The site on this bacterial Activator of Hsp90 ATPase homologue 1/2-like C-terminal domain-containing protein posed a mixed chemical problem: methionines, tryptophans and aliphatic side chains lay beside arginines, so a partner had to cover greasy surface while accommodating charge. All structures and binding effects described here were computed, and none were measured.

Target sequence: MSETHAIVVEKGLPYAPETIWRMLTDSALIAKWLMPNDFVASVGHRFTFKTRPMGDWDGVVHCEVLECEPPRLLRYSWKGGADSNPDYGSKLDSEVTFTLAPVEGGTQLRMIHDGFRFPGNAIAFEMMGPGWARIMDRIASLAAEA

Starting 91-residue minibinder: MSLYDELKELFKELFGNGDKPVPSEEEFNKIFKKISKLFKKHPEEMVKLMKKAENDEEVKEWFEYYKKEEGLDDDIDLSLFKFEMMAGLLQ

Modelled complex:
Amino acid sequence: MSETHAIVVEKGLPYAPETIWRMLTDSALIAKWLMPNDFVASVGHRFTFKTRPMGDWDGVVHCEVLECEPPRLLRYSWKGGADSNPDYGSKLDSEVTFTLAPVEGGTQLRMIHDGFRFPGNAIAFEMMGPGWARIMDRIASLAAEA
Amino acid sequence: MSLYDELKELFKELFGNGDKPVPSEEEFNKIFKKISKLFKKHPEEMVKLMKKAENDEEVKEWFEYYKKEEGLDDDIDLSLFKFEMMAGLLQ
């Protein structure tokens, strides 16, 4: 029986939800804080994040926009992994959700990356959590520059 | 040699250091597979050692060499590159 886990990162930002929404949905901006992509903010749009191939993995994360309610909710699937690593780097079949809640003075941004199945995805969970925290900090920095 | 020393040597091969060119895609993948095997053998320790490597001044210098040779944006740091590596190690 495998356990499932979610990475949750929250950050309060002193910007309107629409400003943050643009950071999350403009493909060129996403490329600055995450990875090259062909994202379009439209439910059912299939897209990829693409980076350098690594080991048996071709460097591609396959995604589909599952929910998009501007400026408050964006959810897409996050599917990646090589079949050759079934025990340790097991294929990741997950979802990423961003929510934006207006608060006094700004917006509460929350990222949830869920679908990590233990034990197969346990190391993925441990390693990606701090990475997401750094990515959320980078979103904040880039929003300040806009 | 210690596990950290082994990991650090793999980073040196992965990024190059002026005496050696950055690896080809094939060489990169071979080095990456060695790192992946260390994770499989020592999963909890390797999580800690990857964080240690991120703050290692020599590893940061090798990454800056790699970044220049690969034409990466000046504002990309090792932690963002590490996120991509982690995705590859775990996928």

In the starting model, binder helix 2 lay along the target's R52–D56 loop, and helix 5 met the helix carrying target R134 and I135. Edits below always refer to the binder, and each mutant was built on and compared with the running best.

The first mutant, F32V, F39Q, K40S and V47K, was expected to be a weaker binder and was dropped. No reliable pose emerged. Binder F32 had covered target M54 and G55, while F39 and V47 shared target M127. Putting polar groups against that methionine probably cost hydrophobic burial, though the edits were not separated.

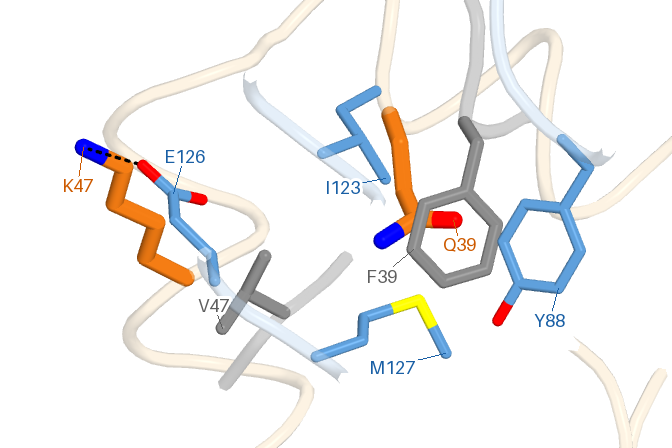
F39Q and V47K near target Y88, I123, E126 and M127, with old side chains gray, new ones orange and target residues blue. In every panel, a dashed line is a polar contact in that particular model; the discussion ignores those that don't recur across predictions.

With F28Y, P43D, D75I and F83L, predicted binding was reduced, and the placement became uncertain. Binder F83 had sat among target L34, M128, G131, W132 and I135, a space leucine would probably fill less well. The mutant also removed binder D75's salt bridge to target R138 and introduced a charge where P43 had touched target I123. The starting design stayed.

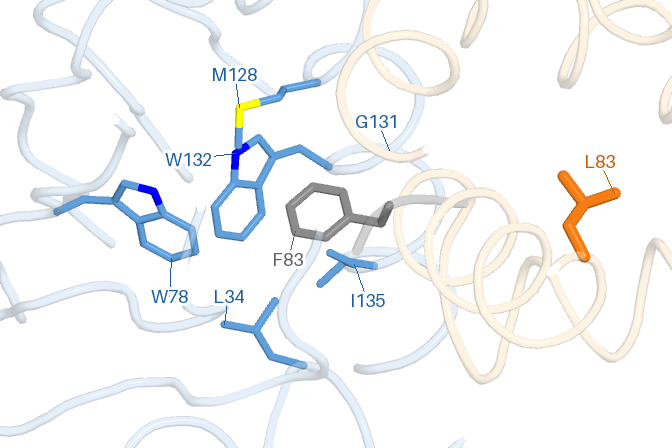
F83L overlaid on the earlier pose, among target L34, W78, M128, G131, W132 and I135.

The combination E84V, A87P and L90I was computed to be favorable and became the running best. Binder V84 lay against target L34 and hydrogen-bonded to T51 through its backbone. P87 touched target T51 as well as W57, and I90 met target M128 where leucine had met A124. Nonpolar side chains plausibly suited this greasy stretch, and proline may have stiffened the loop, but the credit belonged to the set.

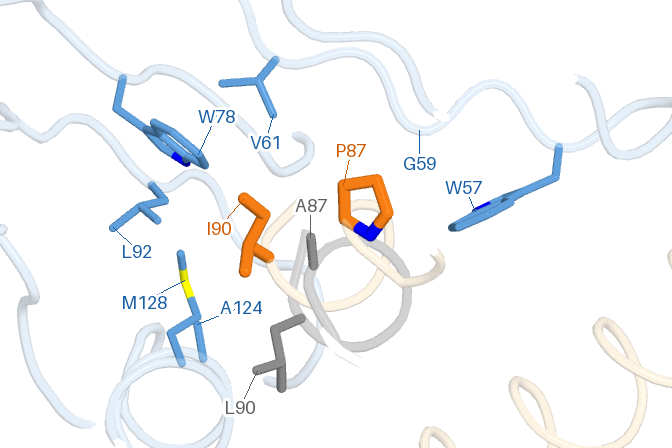
L90I and A87P with target W57, V61, W78, L92, A124 and M128.

S79A, M85Y and Q91R were predicted to be very damaging and were discarded. The model could not place this mutant dependably. Binder S79 and M85 had only grazed the target, and Q91 had made a backbone-to-backbone hydrogen bond with target S90, so those contacts did little to explain the size of the loss.

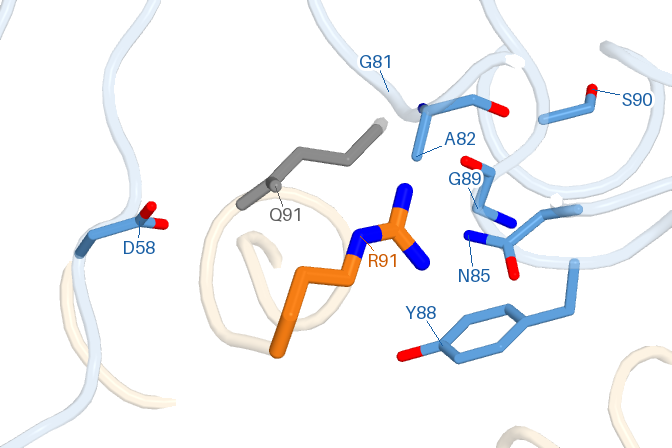
Q91R overlaid on the earlier pose, near target D58, G81, Y88 and S90.

The modelled interaction got much weaker with E25M, F28S, F39Y and M85L, which left no trustworthy pose and were not kept. Of these binder positions, only F39 had been firmly engaged, against target Y88 and M127. An added hydroxyl might have fitted poorly there, but the cause remained unresolved.

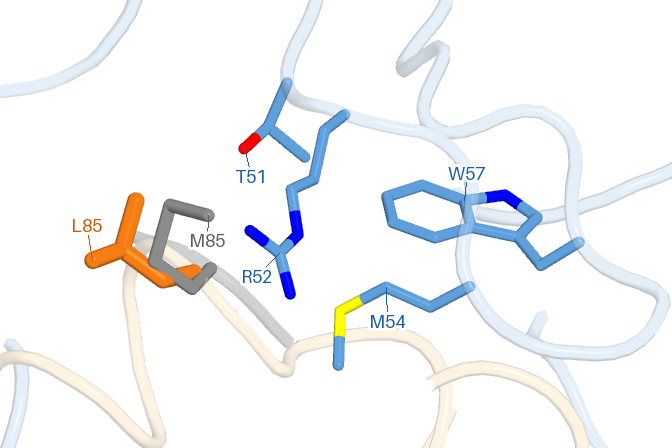
M85L beside target T51, R52, M54 and W57.

F83I, V84H and M86I gave what was expected to be a far weaker binder, again without a settled pose. Binder F83 lost its ring, and a larger, more polar histidine replaced V84 against target L34; M86 had made no lasting contact. Both aliphatic replacements of F83 thus accompanied losses, suggesting a preference for the ring, although neither came alone.

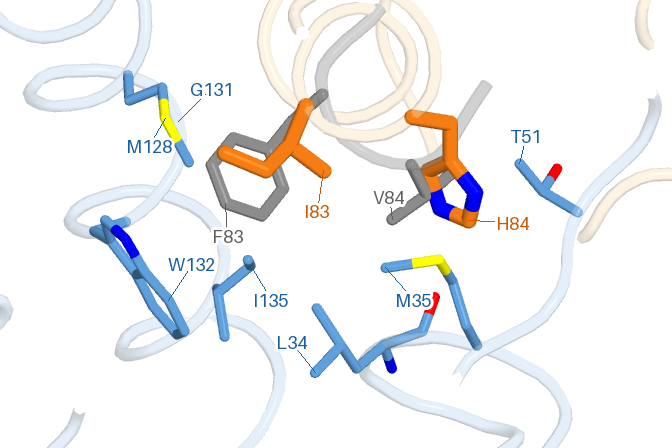
F83I and V84H facing target L34, T51, M128, W132 and I135.

Predicted binding also fell sharply for K40E, L72F, I76A and I90L, and the running best stood. Binder I90 had rested on target M128, whereas K40 and I76 were marginal contacts and L72 made no steady one. With no credible pose, a changed fit at M128 could not be distinguished from effects within the binder.

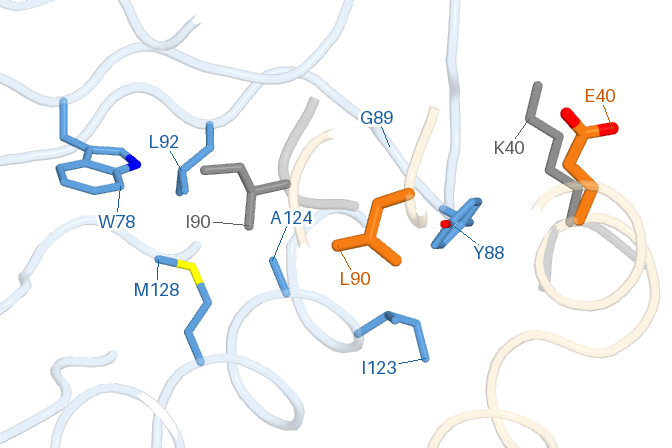
I90L and K40E overlaid on the earlier pose, with target W78, Y88, L92, A124 and M128.

N29D, F32L, K33E and K52Q together were predicted to be advantageous and were carried forward. None of these positions had held a steady contact in the running best. Now binder D29 formed a salt bridge with target R52, L32 leaned on M54, and E33 hydrogen-bonded to the backbone of G55, while binder Q52 stayed unengaged. Acids beside an arginine and leucine beside a methionine plausibly outweighed the loss of binder D75's salt bridge to target R134 and V84's hydrogen bond.

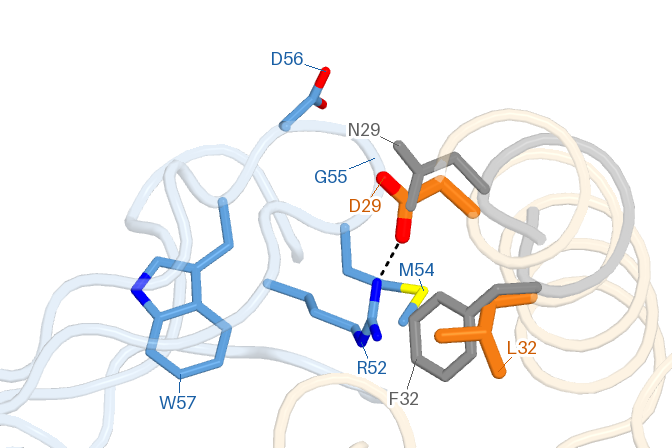
F32L and N29D along target R52, M54, G55, D56 and W57.

D5E, L49A and M50F left predicted binding essentially unchanged and were not adopted. Binder positions 5 and 49 had no stable target contact in either form, and F50 covered target M127 as methionine had. Binder F39 picked up target I123 without evident benefit.

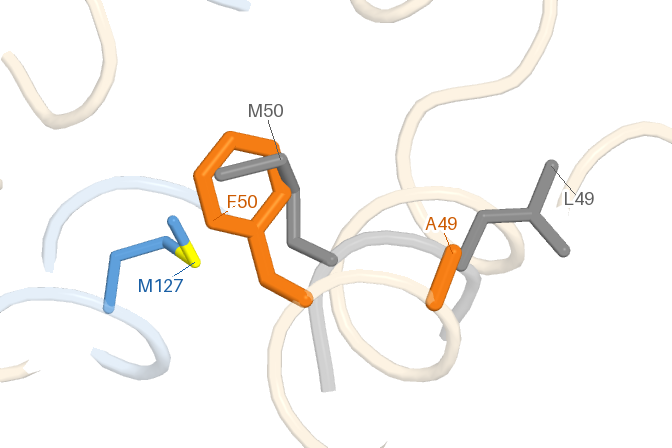
M50F and L49A, shown with target M127.

On its own, E25M was computed to be unfavorable, so glutamate stayed. In the running best, binder E25 had by now formed a salt bridge with target R52. Methionine found no steady partner, and binder P43 also lost target I123. This single edit was good evidence that the charge pair mattered.

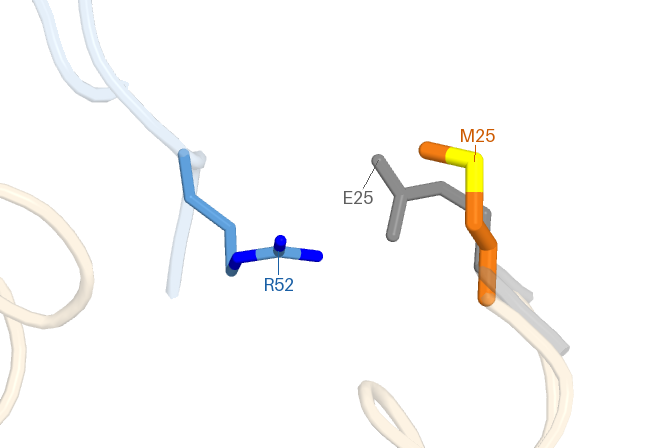
E25M next to target R52.

The mutant with L32V, F39L, D77L and L89M was predicted to be severely damaged in its binding and was set aside. Its position on the target was undetermined. Every edit had altered a contact: binder L32 and L89 with target M54, F39 with Y88 and M127, and D77's salt bridge with R134. Less hydrophobic cover and a missing charge were both reasonable suspects.

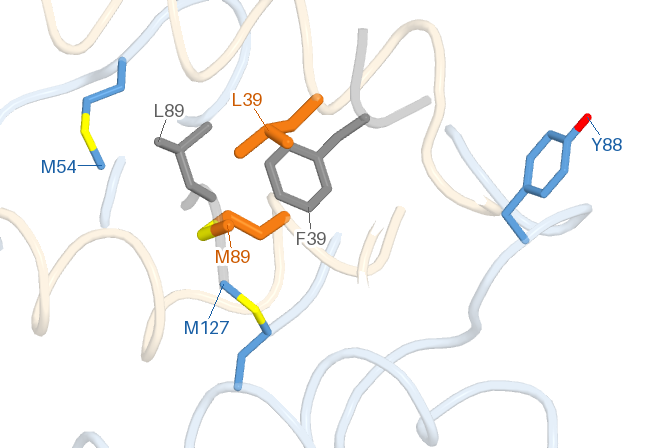
L89M and F39L with target M54, Y88 and M127.

M50F alone was predicted to be tolerated, with no clear gain, and methionine was retained. Either binder side chain lay against target M127, suggesting that this spot accepted a flexible hydrophobe or an aromatic one equally well.

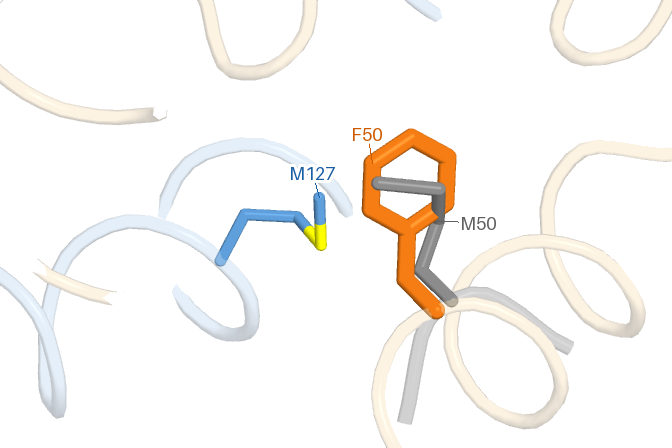
M50F beside target M127.

F39V, E44D, D75R and L80N were computed to be strongly unfavorable and were rejected, with no convincing pose. Binder D75 had paired with target R138, so arginine there would be expected to repel it. Asparagine put an amide where binder L80 had lain against target I135, R134 and R138, and valine offered less cover than F39. Binder E44 had only brushed target I123.

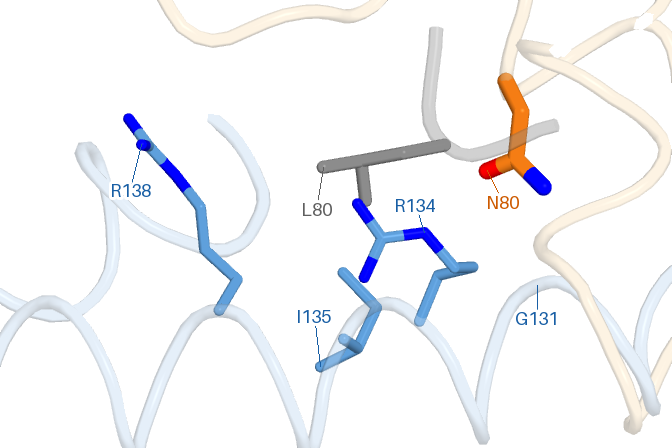
L80N overlaid on the earlier pose, near target G131, R134, I135 and R138.

With F28S, L32M and I90L, the modelled interaction got weaker, and the running best was kept. Binder S28 scarcely reached target R52, which phenylalanine had covered, although M32 touched both R52 and M54. L90 merely skimmed target Y88 and A124, whereas I90 had engaged M127 and M128. Lost packing at 28 and 90 was the likeliest explanation.

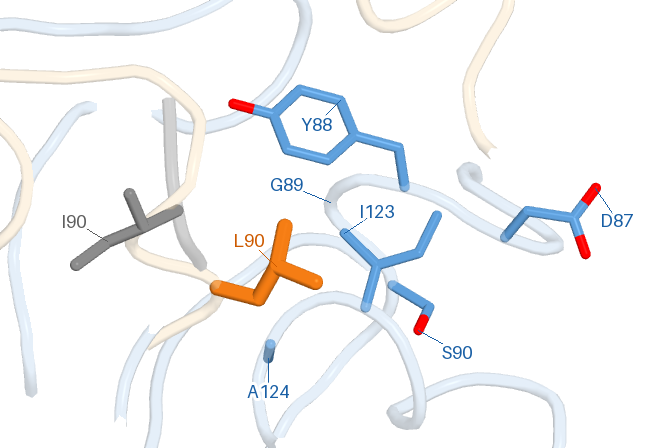
I90L with the earlier binder overlaid on the new pose, near target Y88, S90, I123 and A124.

Predicted binding was greatly reduced by D73L, I76Y and L80M, which were not kept. Binder L73 still touched target R138 but could not reproduce aspartate's salt bridge. M80 lost target I135, and Y76 found no steady contact. Elsewhere, binder V84 left target L34 and F39 left Y88, so the interface seemed to have shifted, with a few new contacts failing to compensate.

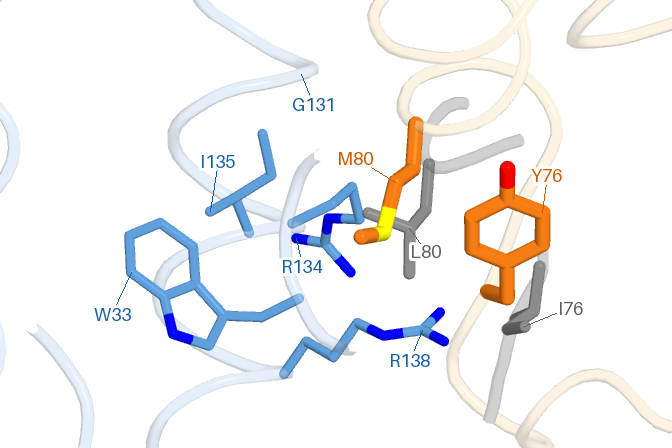
L80M and I76Y near target W33, R134, I135 and R138.

K82W improved predicted binding and became the running best. The local contact did not explain why, since binder K82 had rested on target M127 and tryptophan only grazed it. However, binder F83 gained target W78, S79 gained P130 and F39 gained I123, while L80 lost R138 and G88 lost its hydrogen bond to Y88. The benefit may therefore have come indirectly, through the seating of helix 5.

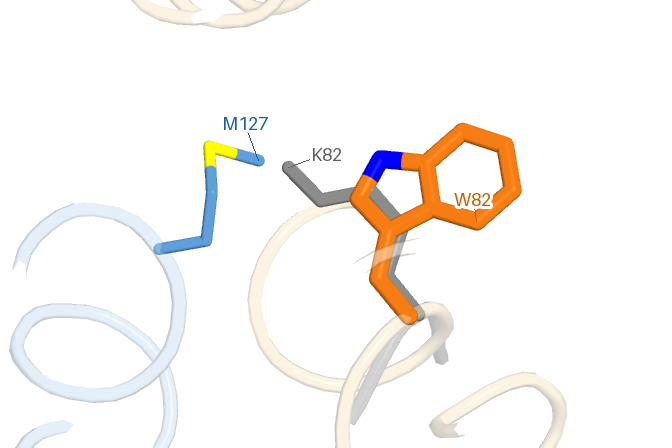
K82W beside target M127.

That mutant was the overall best, carrying N29D, F32L, K33E, K52Q, K82W, E84V, A87P and L90I. It had a confidently modelled interface and was expected to be a far stronger binder than the start.

Final sequence: MSLYDELKELFKELFGNGDKPVPSEEEFDKILEKISKLFKKHPEEMVKLMKQAENDEEVKEWFEYYKKEEGLDDDIDLSLFWFVMMPGLIQ

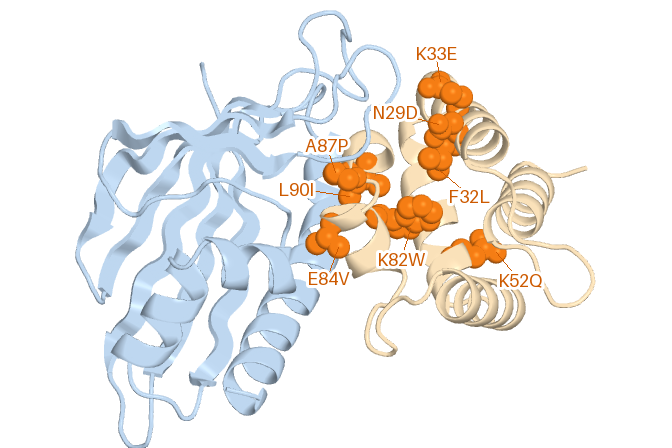
The final complex, with the target pale blue, the binder pale orange and side chains that differ from the start as orange spheres.

The predictions favored a hydrophobic center flanked by acids. At the center, binder F83 sat among target W78, M128, G131, W132 and I135, supported by L80 and V84 on I135, P87 on T51 and I90 on M127 and M128. Binder F39 covered target Y88 and I123, L32 and L89 covered M54, and position 50 accepted methionine or phenylalanine against M127. Tryptophan was preferred to lysine at binder position 82, despite little direct contact.

Around that center, the models favored carboxylates facing the target's arginines: binder E25 and D29 for R52, alongside F28's ring, D77 for R134, and D73 and D75 for R138. They argued against removing or reversing those charges, shrinking F28, F39 or F83, putting polar groups at 80 or 84, and returning I90 to leucine. Of these warnings, only the one about E25 rested on an isolated edit; the rest were inferred from combinations.